The starting design is a 71-residue minibinder with three helices, and it has no reliably predicted position on its target, the peptidase C80 domain of the multifunctional-autoprocessing repeats-in-toxin from Vibrio vulnificus.

Target sequence: PTADGGESRFDGQIIVQMENDDVVAKAAANLAGKHPESSVVVQIDSDGNYRVVYGDPSKLDGKLRWQLVGHGRDDSESNNTRLSGYSADELAVKLAKFQQSFNQAENINNKPDHISIVGCSLVSDDKQKGFGHQFINAMDANGLRVDVSVRSSELAVDEAGRKHTKDANGDWVQKAENNKVSLSW

Starting sequence: MDYSDEAALEELARIALRVARERGLDWEMMRIRGLGSNAHFRMEKRGLTIQEAAEDQVRKQQRDDEIFGND

Folding the sequences together gives this model.
Amino acid sequence: PTADGGESRFDGQIIVQMENDDVVAKAAANLAGKHPESSVVVQIDSDGNYRVVYGDPSKLDGKLRWQLVGHGRDDSESNNTRLSGYSADELAVKLAKFQQSFNQAENINNKPDHISIVGCSLVSDDKQKGFGHQFINAMDANGLRVDVSVRSSELAVDEAGRKHTKDANGDWVQKAENNKVSLSW
Amino acid sequence: MDYSDEAALEELARIALRVARERGLDWEMMRIRGLGSNAHFRMEKRGLTIQEAAEDQVRKQQRDDEIFGND
Repeated sequence: PTADGGESRFDGQIIVQMENDDVVAKAAANLAGKHPESSVVVQIDSDGNYRVVYGDPSKLDGKLRWQLVGHGRDDSESNNTRLSGYSADELAVKLAKFQQSFNQAENINNKPDHISIVGCSLVSDDKQKGFGHQFINAMDANGLRVDVSVRSSELAVDEAGRKHTKDANGDWVQKAENNKVSLSW
Repeated sequence: MDYSDEAALEELARIALRVARERGLDWEMMRIRGLGSNAHFRMEKRGLTIQEAAEDQVRKQQRDDEIFGND
């Protein structure tokens, strides 16, 4: 699987900005800035329509990843986590529509080999079926079988595009693998 | 999720913690619990026993860390 490959595994990426507040927009911009020649940033709406806010979609080729940038929140009434207000099922439908619209409009035929969920407020994986587990299955149900990585604690993206997470003491550390969970088919 | 899923997740985390410690890995408990969730997913998809799934997940995560670190 691509998650444990020995080489740089992605030829390009789409940063999917799911909210327009300054925190999410800056994180998306910083992620693109780490790989400026191979990144595209899009903003998407509730129907999966999109607007390109950085980069050149025509340069996307080869092995792609998506990075989804948004806020994670627990919804105690539904006993579910939501990313940018969406359940995993709702988000999967939205992203399937996004892929169709993007591929048609940009005249490309690629799909992601990996989706990284970059949440500014992370969710616990100690629930019965955490958001990541629900999401990987929901994407498959919508025709996109893809490996997913997710974080189990808070995450921040610095100006160099590097991910920081909180450790057990609540201190920010640069080694985000401390809370990274890789889900693979 | 019924109670059998919760019991499986708890057991997967217990085994993963033991295996990680045996391999000299001092991972955070939140990571260990997350690995149990993925191991549960892989049990369903690959037909592994609970022991096999937990051991495989620890080895996979260790290999991923060595190759990629954190993106």

All structures and outcomes here come from computation, not measurement. Each variant is made from, and compared with, the best design so far, called the reference. Residues belong to the binder unless identified as the target's.

## Variant 1

What does D5Q+D64Y do by replacing aspartates in helices 1 and 3, neither with a defined target partner?

Result: The variant scores below the start, which remains the reference. Its placement is also uncertain, so contacts cannot explain the drop.

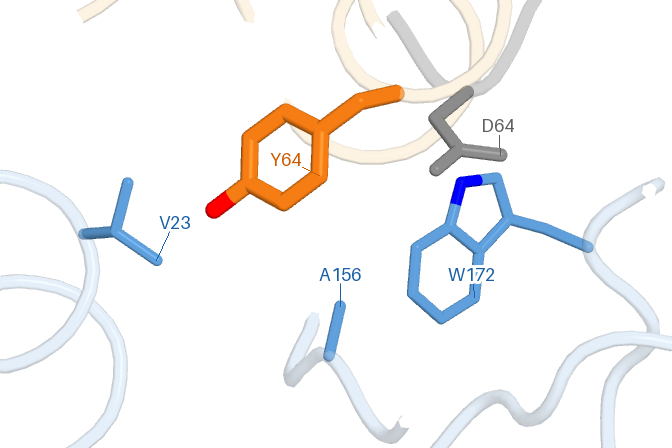
D64Y near target V23, A156 and W172, with the old binder overlaid on the new pose (old side chain gray, new orange, target residues blue). Dashes in these pictures mark polar contacts in a single prediction; the text follows the consensus of the predictions, so the two can differ.

## Variant 2

How does N38H+F68E, in helices 2 and 3, affect the still unplaced binder?

Result: Predicted affinity is far higher, and this becomes the reference. The binder now has a defined pose. H38 hydrogen-bonds to target H133 and the S184 backbone and lies against target I136 and L183. E68 forms salt bridges with target R9, R65 and K180. Either site could help anchor the binder.

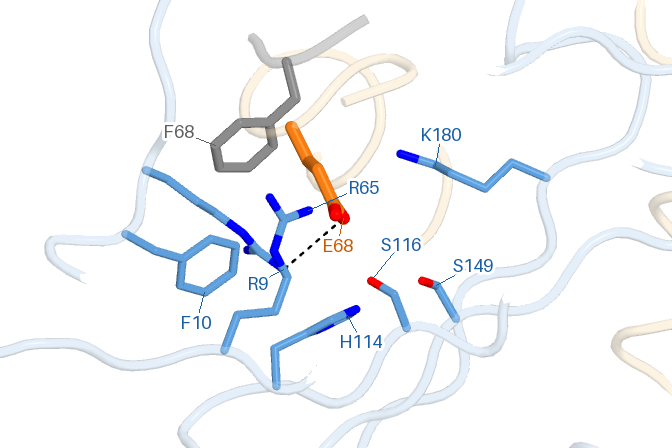
F68E with target R9, F10, R65 and K180.

## Variant 3

L9 rests against target Q128, and E68 pairs with the target's basic patch. What follows from L9I+E68F?

Result: The score is about level, and the reference stays. I9 still meets target Q128, while F68 lies against target R9 and F10. Aromatic packing may substitute for the salt bridges.

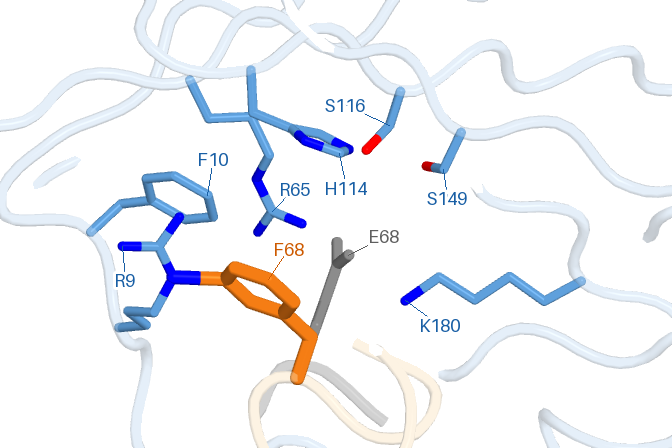
E68F with target R9, F10, R65 and K180.

## Variant 4

D64 contacts target S182, and E68 carries the salt bridges. How does D64L+E68N fare, with both charges removed?

Result: It is predicted to destabilize the complex greatly and is dropped. The binder can no longer be placed reliably. Helix 3 may have lost its hold, though neither mutation can be blamed alone.

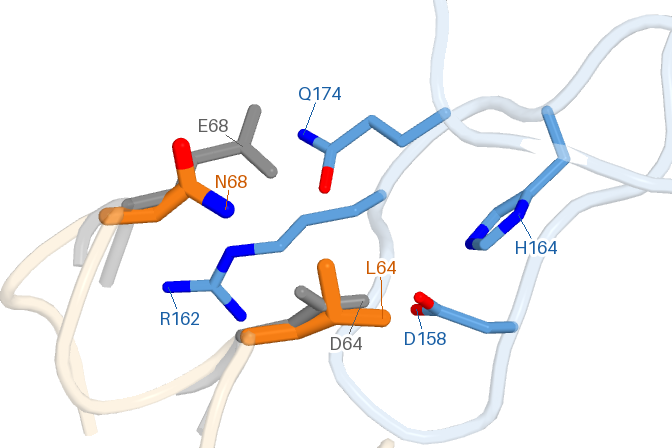
D64L+E68N near target D158, R162, H164 and Q174, with the old binder overlaid on the new pose.

## Variant 5

What happens when H38Y+E68Q enlarges the ring beside target H133, I136 and L183 and neutralizes the partner of target R9, R65 and K180?

Result: The variant scores far below the reference, and its pose becomes uncertain. Tyrosine may be too bulky, and glutamine offers neither charge nor an aromatic face.

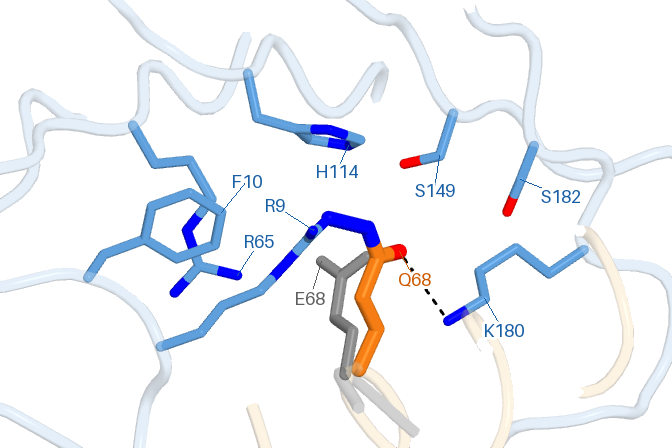
E68Q with target R9, F10, R65 and K180.

## Variant 6

M30 grazes target S152 and S153, and L35 just reaches target V181 and S182. What does M30A+L35M do?

Result: Predicted affinity is lower, so neither mutation is kept. A30 and M35 make only faint contacts. The pose shifts, costing R42 and R46 their hydrogen bonds to the target backbone at S184 and W185, which may explain the decline.

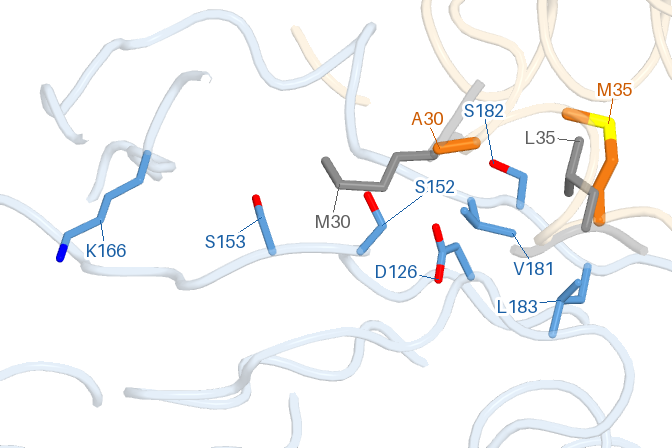
M30A+L35M with target D126, S152, S153 and V181 to L183.

## Variant 7

S37 sits against target H133, and the G69 backbone hydrogen-bonds to target K180. How do the larger residues of S37H+G69W fare?

Result: They are inferior by the score and are dropped. H37 reaches target K127, and W69 meets target R162 and Q174. However, the binder shifts, separating H38 from target I136 and R46 from target W185. The added bulk may displace more useful contacts than it makes.

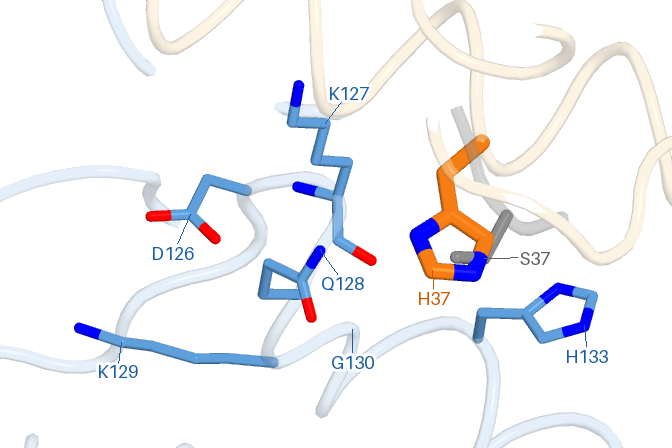
S37H with target K127, Q128, K129 and H133.

## Variant 8

G34 brushes target D125, V181 and L183, while E68 holds its salt bridges. What comes of G34A+E68F?

Result: Predicted affinity is essentially unchanged, and the reference stands. In a shifted pose, A34 rests on target V181 and F68 on target F10. Position 68 again appears to accept a ring in place of a charge.

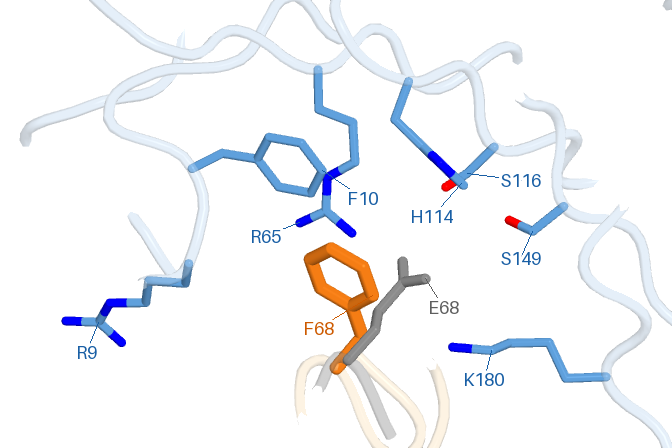
E68F with target R9, F10, R65 and K180.

## Variant 9

L9 touches target Q128, and H38 engages target H133, I136, L183 and S184. What does L9I+H38A do?

Result: It is predicted to stabilize the complex greatly and becomes the reference. I9 contacts target Q128 and K129, while A38 retains only target L183. F41 gains packing against target I136 and S184, and the M30 backbone bonds to target S152. A small residue at 38 may let helix 2 settle better, though the mutations are not tested separately.

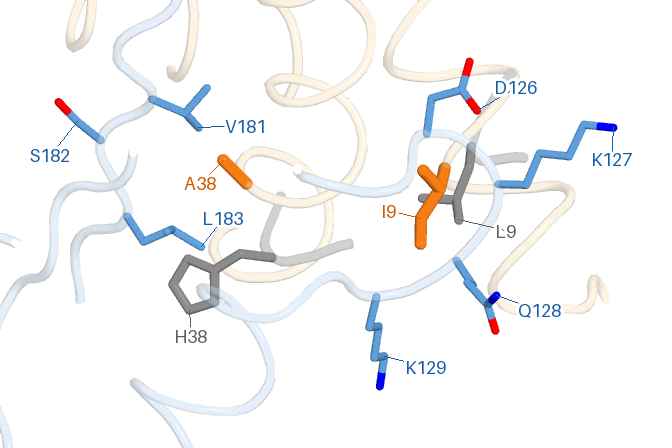
L9I+H38A with target Q128, K129 and V181 to L183.

## Variant 10

D5 forms a salt bridge with target K129. E28 bonds to the target's A168 backbone but lies near its like-charged D167. What is the effect of D5S+E28S?

Result: The variant scores about even and is not kept. S5 scarcely reaches target K129, and S28 hydrogen-bonds to target N179. Relief of repulsion may offset the lost attraction.

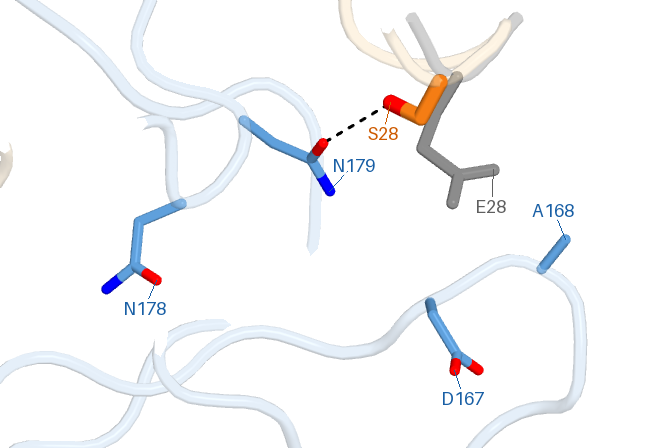
E28S with target D167, A168, N178 and N179.

## Variant 11

R31 bonds to the target backbone at E177 and K180, while K45 bonds to target N137 and leans on target W185. How does R31Y+K45I compare?

Result: It scores below the reference. Y31 keeps those backbone bonds and I45 still touches target W185, but the bond to target N137 disappears, as does that between Q61 and target S182. These polar losses may outweigh tyrosine's broader packing.

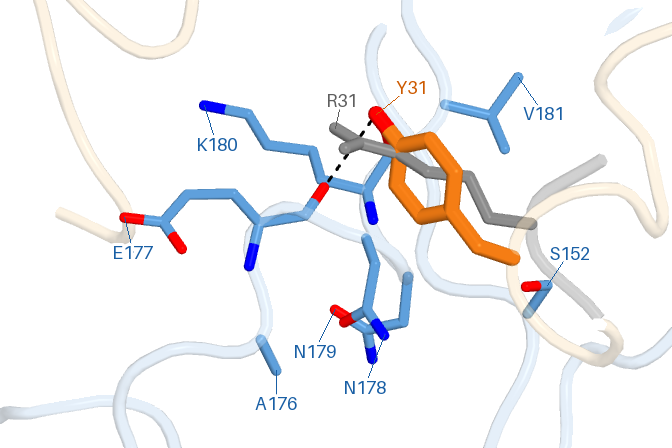
R31Y with target E177, N178, N179 and K180.

## Variant 12

M30 contacts target S152 and S153, and F41 nestles among target H133, I136, N137, S184 and W185. What does M30Y+F41M change?

Result: Predicted affinity is lower, and the reference holds. Y30 preserves the old contacts, but M41 and K45 both lose target N137, and E44 loses its salt bridge to target K129. Flexible methionine may fill this site less well than a ring, although Y30 could also contribute.

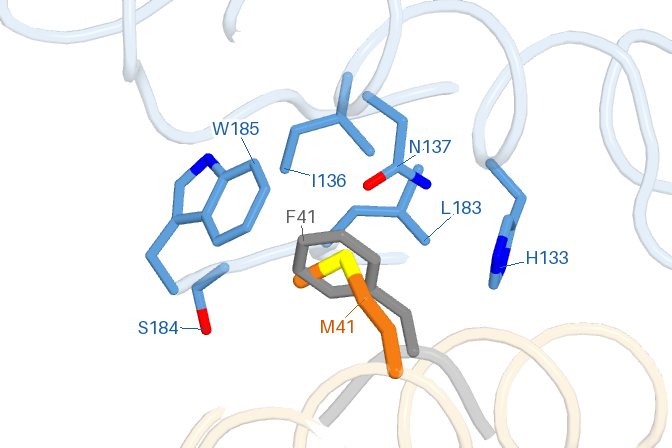
F41M with target H133, I136, N137, S184 and W185.

## Variant 13

M30 lies against target S153 and bonds through its backbone to target S152, while E68 pairs with target R9 and K180. What does M30A+E68F bring?

Result: It is superior by the score and becomes the reference. A30 keeps the backbone bond, which needs no long side chain. F68 contacts target R9 and F10, and R31 gains a bond to the target's A176 backbone. Both mutations appeared earlier in variants without a gain, so the benefit may depend on their pairing or on the changed reference.

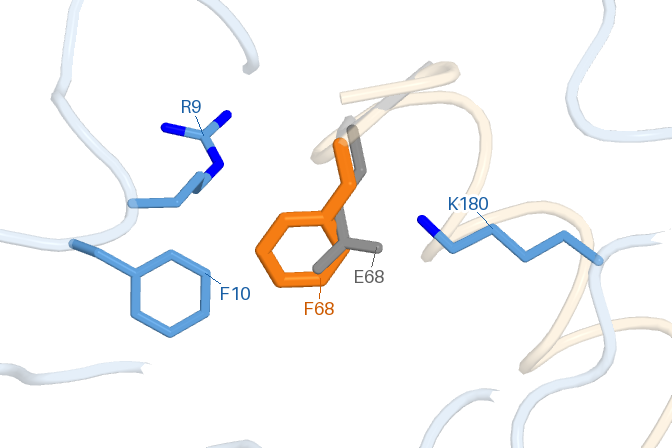
E68F with target R9, F10 and K180.

## Variant 14

R31 now bonds to the target backbone at A176 and K180, and F41 covers the patch around target I136 and W185. What happens with the amides of R31Q+F41N?

Result: Predicted affinity is far lower, and the variant is discarded. No dependable pose remains. The shorter side chains plausibly give up both arginine's reach and phenylalanine's nonpolar surface, in unknown shares.

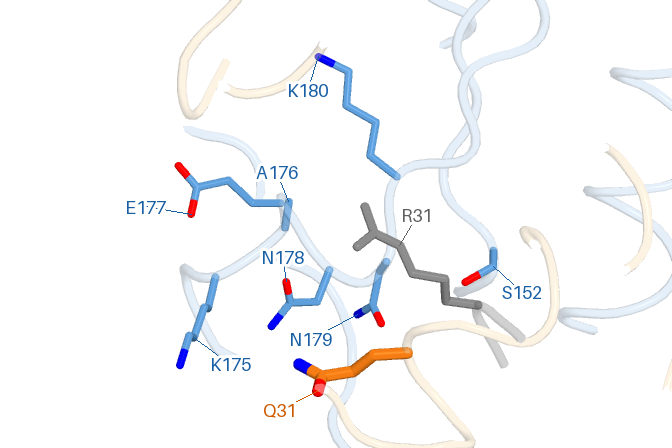
R31Q with target A176, E177 and K180.

## Variant 15

D5 pairs with target K129, and I67 rests on target R9. Where does D5S+I67E rank?

Result: It roughly ties with the reference, which stays. S5 gives up its salt bridge, while E67 makes one with target K63, possibly an even trade.

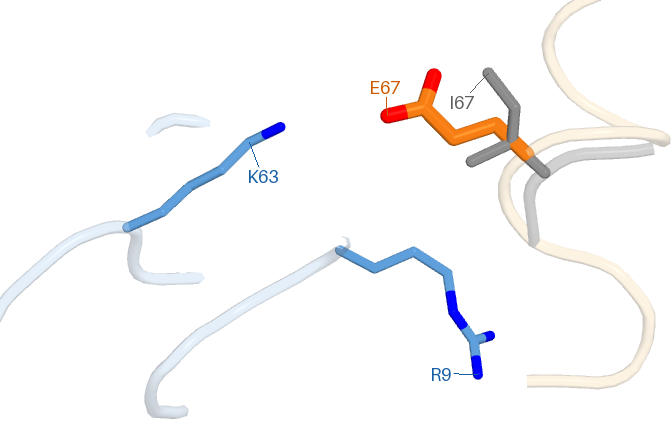
I67E with target R9 and K63.

## Variant 16

S37 now only skims target Q128 to G130 and H133, and I50 has no consistent target contact. What does S37G+I50M do?

Result: The score hardly moves, and neither mutation is kept. G37 grazes target H133, and M50 finds no steady partner, suggesting that these side chains contribute little here.

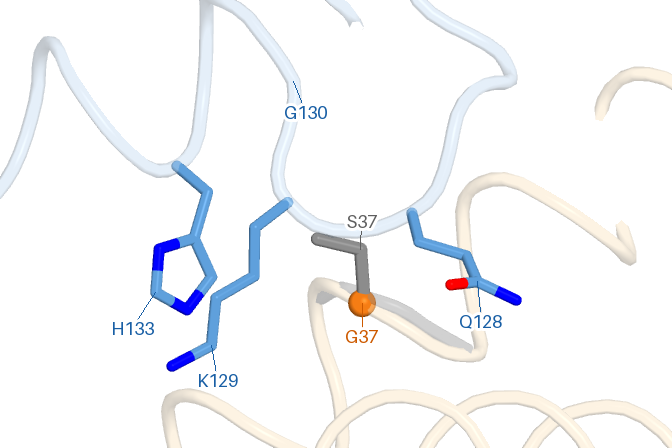
S37G with target Q128, K129, G130 and H133.

## Variant 17

E6 lies against target K127, and I67 against target R9. How does E6Y+I67Q fare?

Result: Predicted affinity is about the same, leaving the reference in place. Y6 contacts target D126 and K127 and bonds to the former's backbone. Q67 makes only glancing contacts and F68 loses target F10, so gains and losses may cancel.

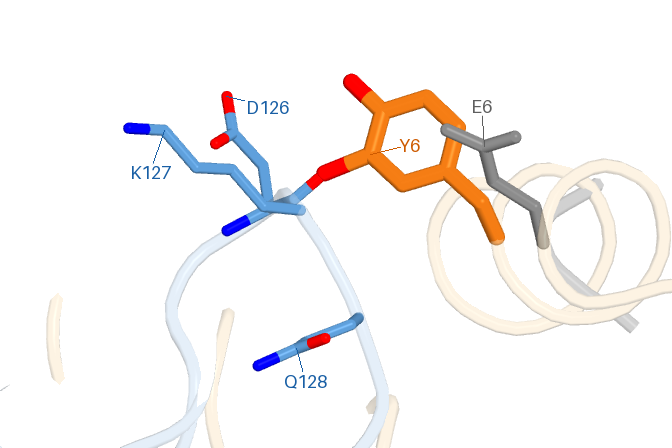
E6Y with target D126, K127 and Q128.

## What the target wants

The best design is variant 13, which scores far above the start. Its net mutations are L9I+M30A+N38A, with position 68 back at phenylalanine.

Final sequence: MDYSDEAAIEELARIALRVARERGLDWEMARIRGLGSAAHFRMEKRGLTIQEAAEDQVRKQQRDDEIFGND

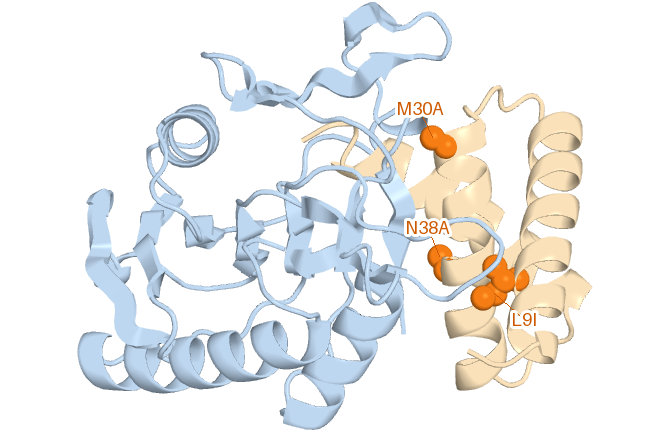
The final complex, with the target pale blue, the binder pale orange and side chains that differ from the start as orange spheres.

The predictions favor an interface built around helix 2, though paired mutations leave individual roles inferred. Small A38 sits against target L183, and aromatic F41 covers the patch around target H133, I136 and W185. Long basic side chains supply hydrogen bonds: R31, R42 and R46 to the target backbone, and K45 to target N137. Alanine suffices at 30, where the backbone makes the contact.

On the flanks, the favored design places I9 against target Q128 and K129, with acidic residues pairing with target K127 and K129, and D64 bonding to target S182. Position 68 suits either phenylalanine against target R9 and F10 or glutamate facing the basic patch. Positions 5, 6, 50 and 67 appear tolerant.

The predictions disfavor combinations that add bulk at 37 and 69, replace R31 or F41, or put a neutral amide at 68 alongside L64 or Y38.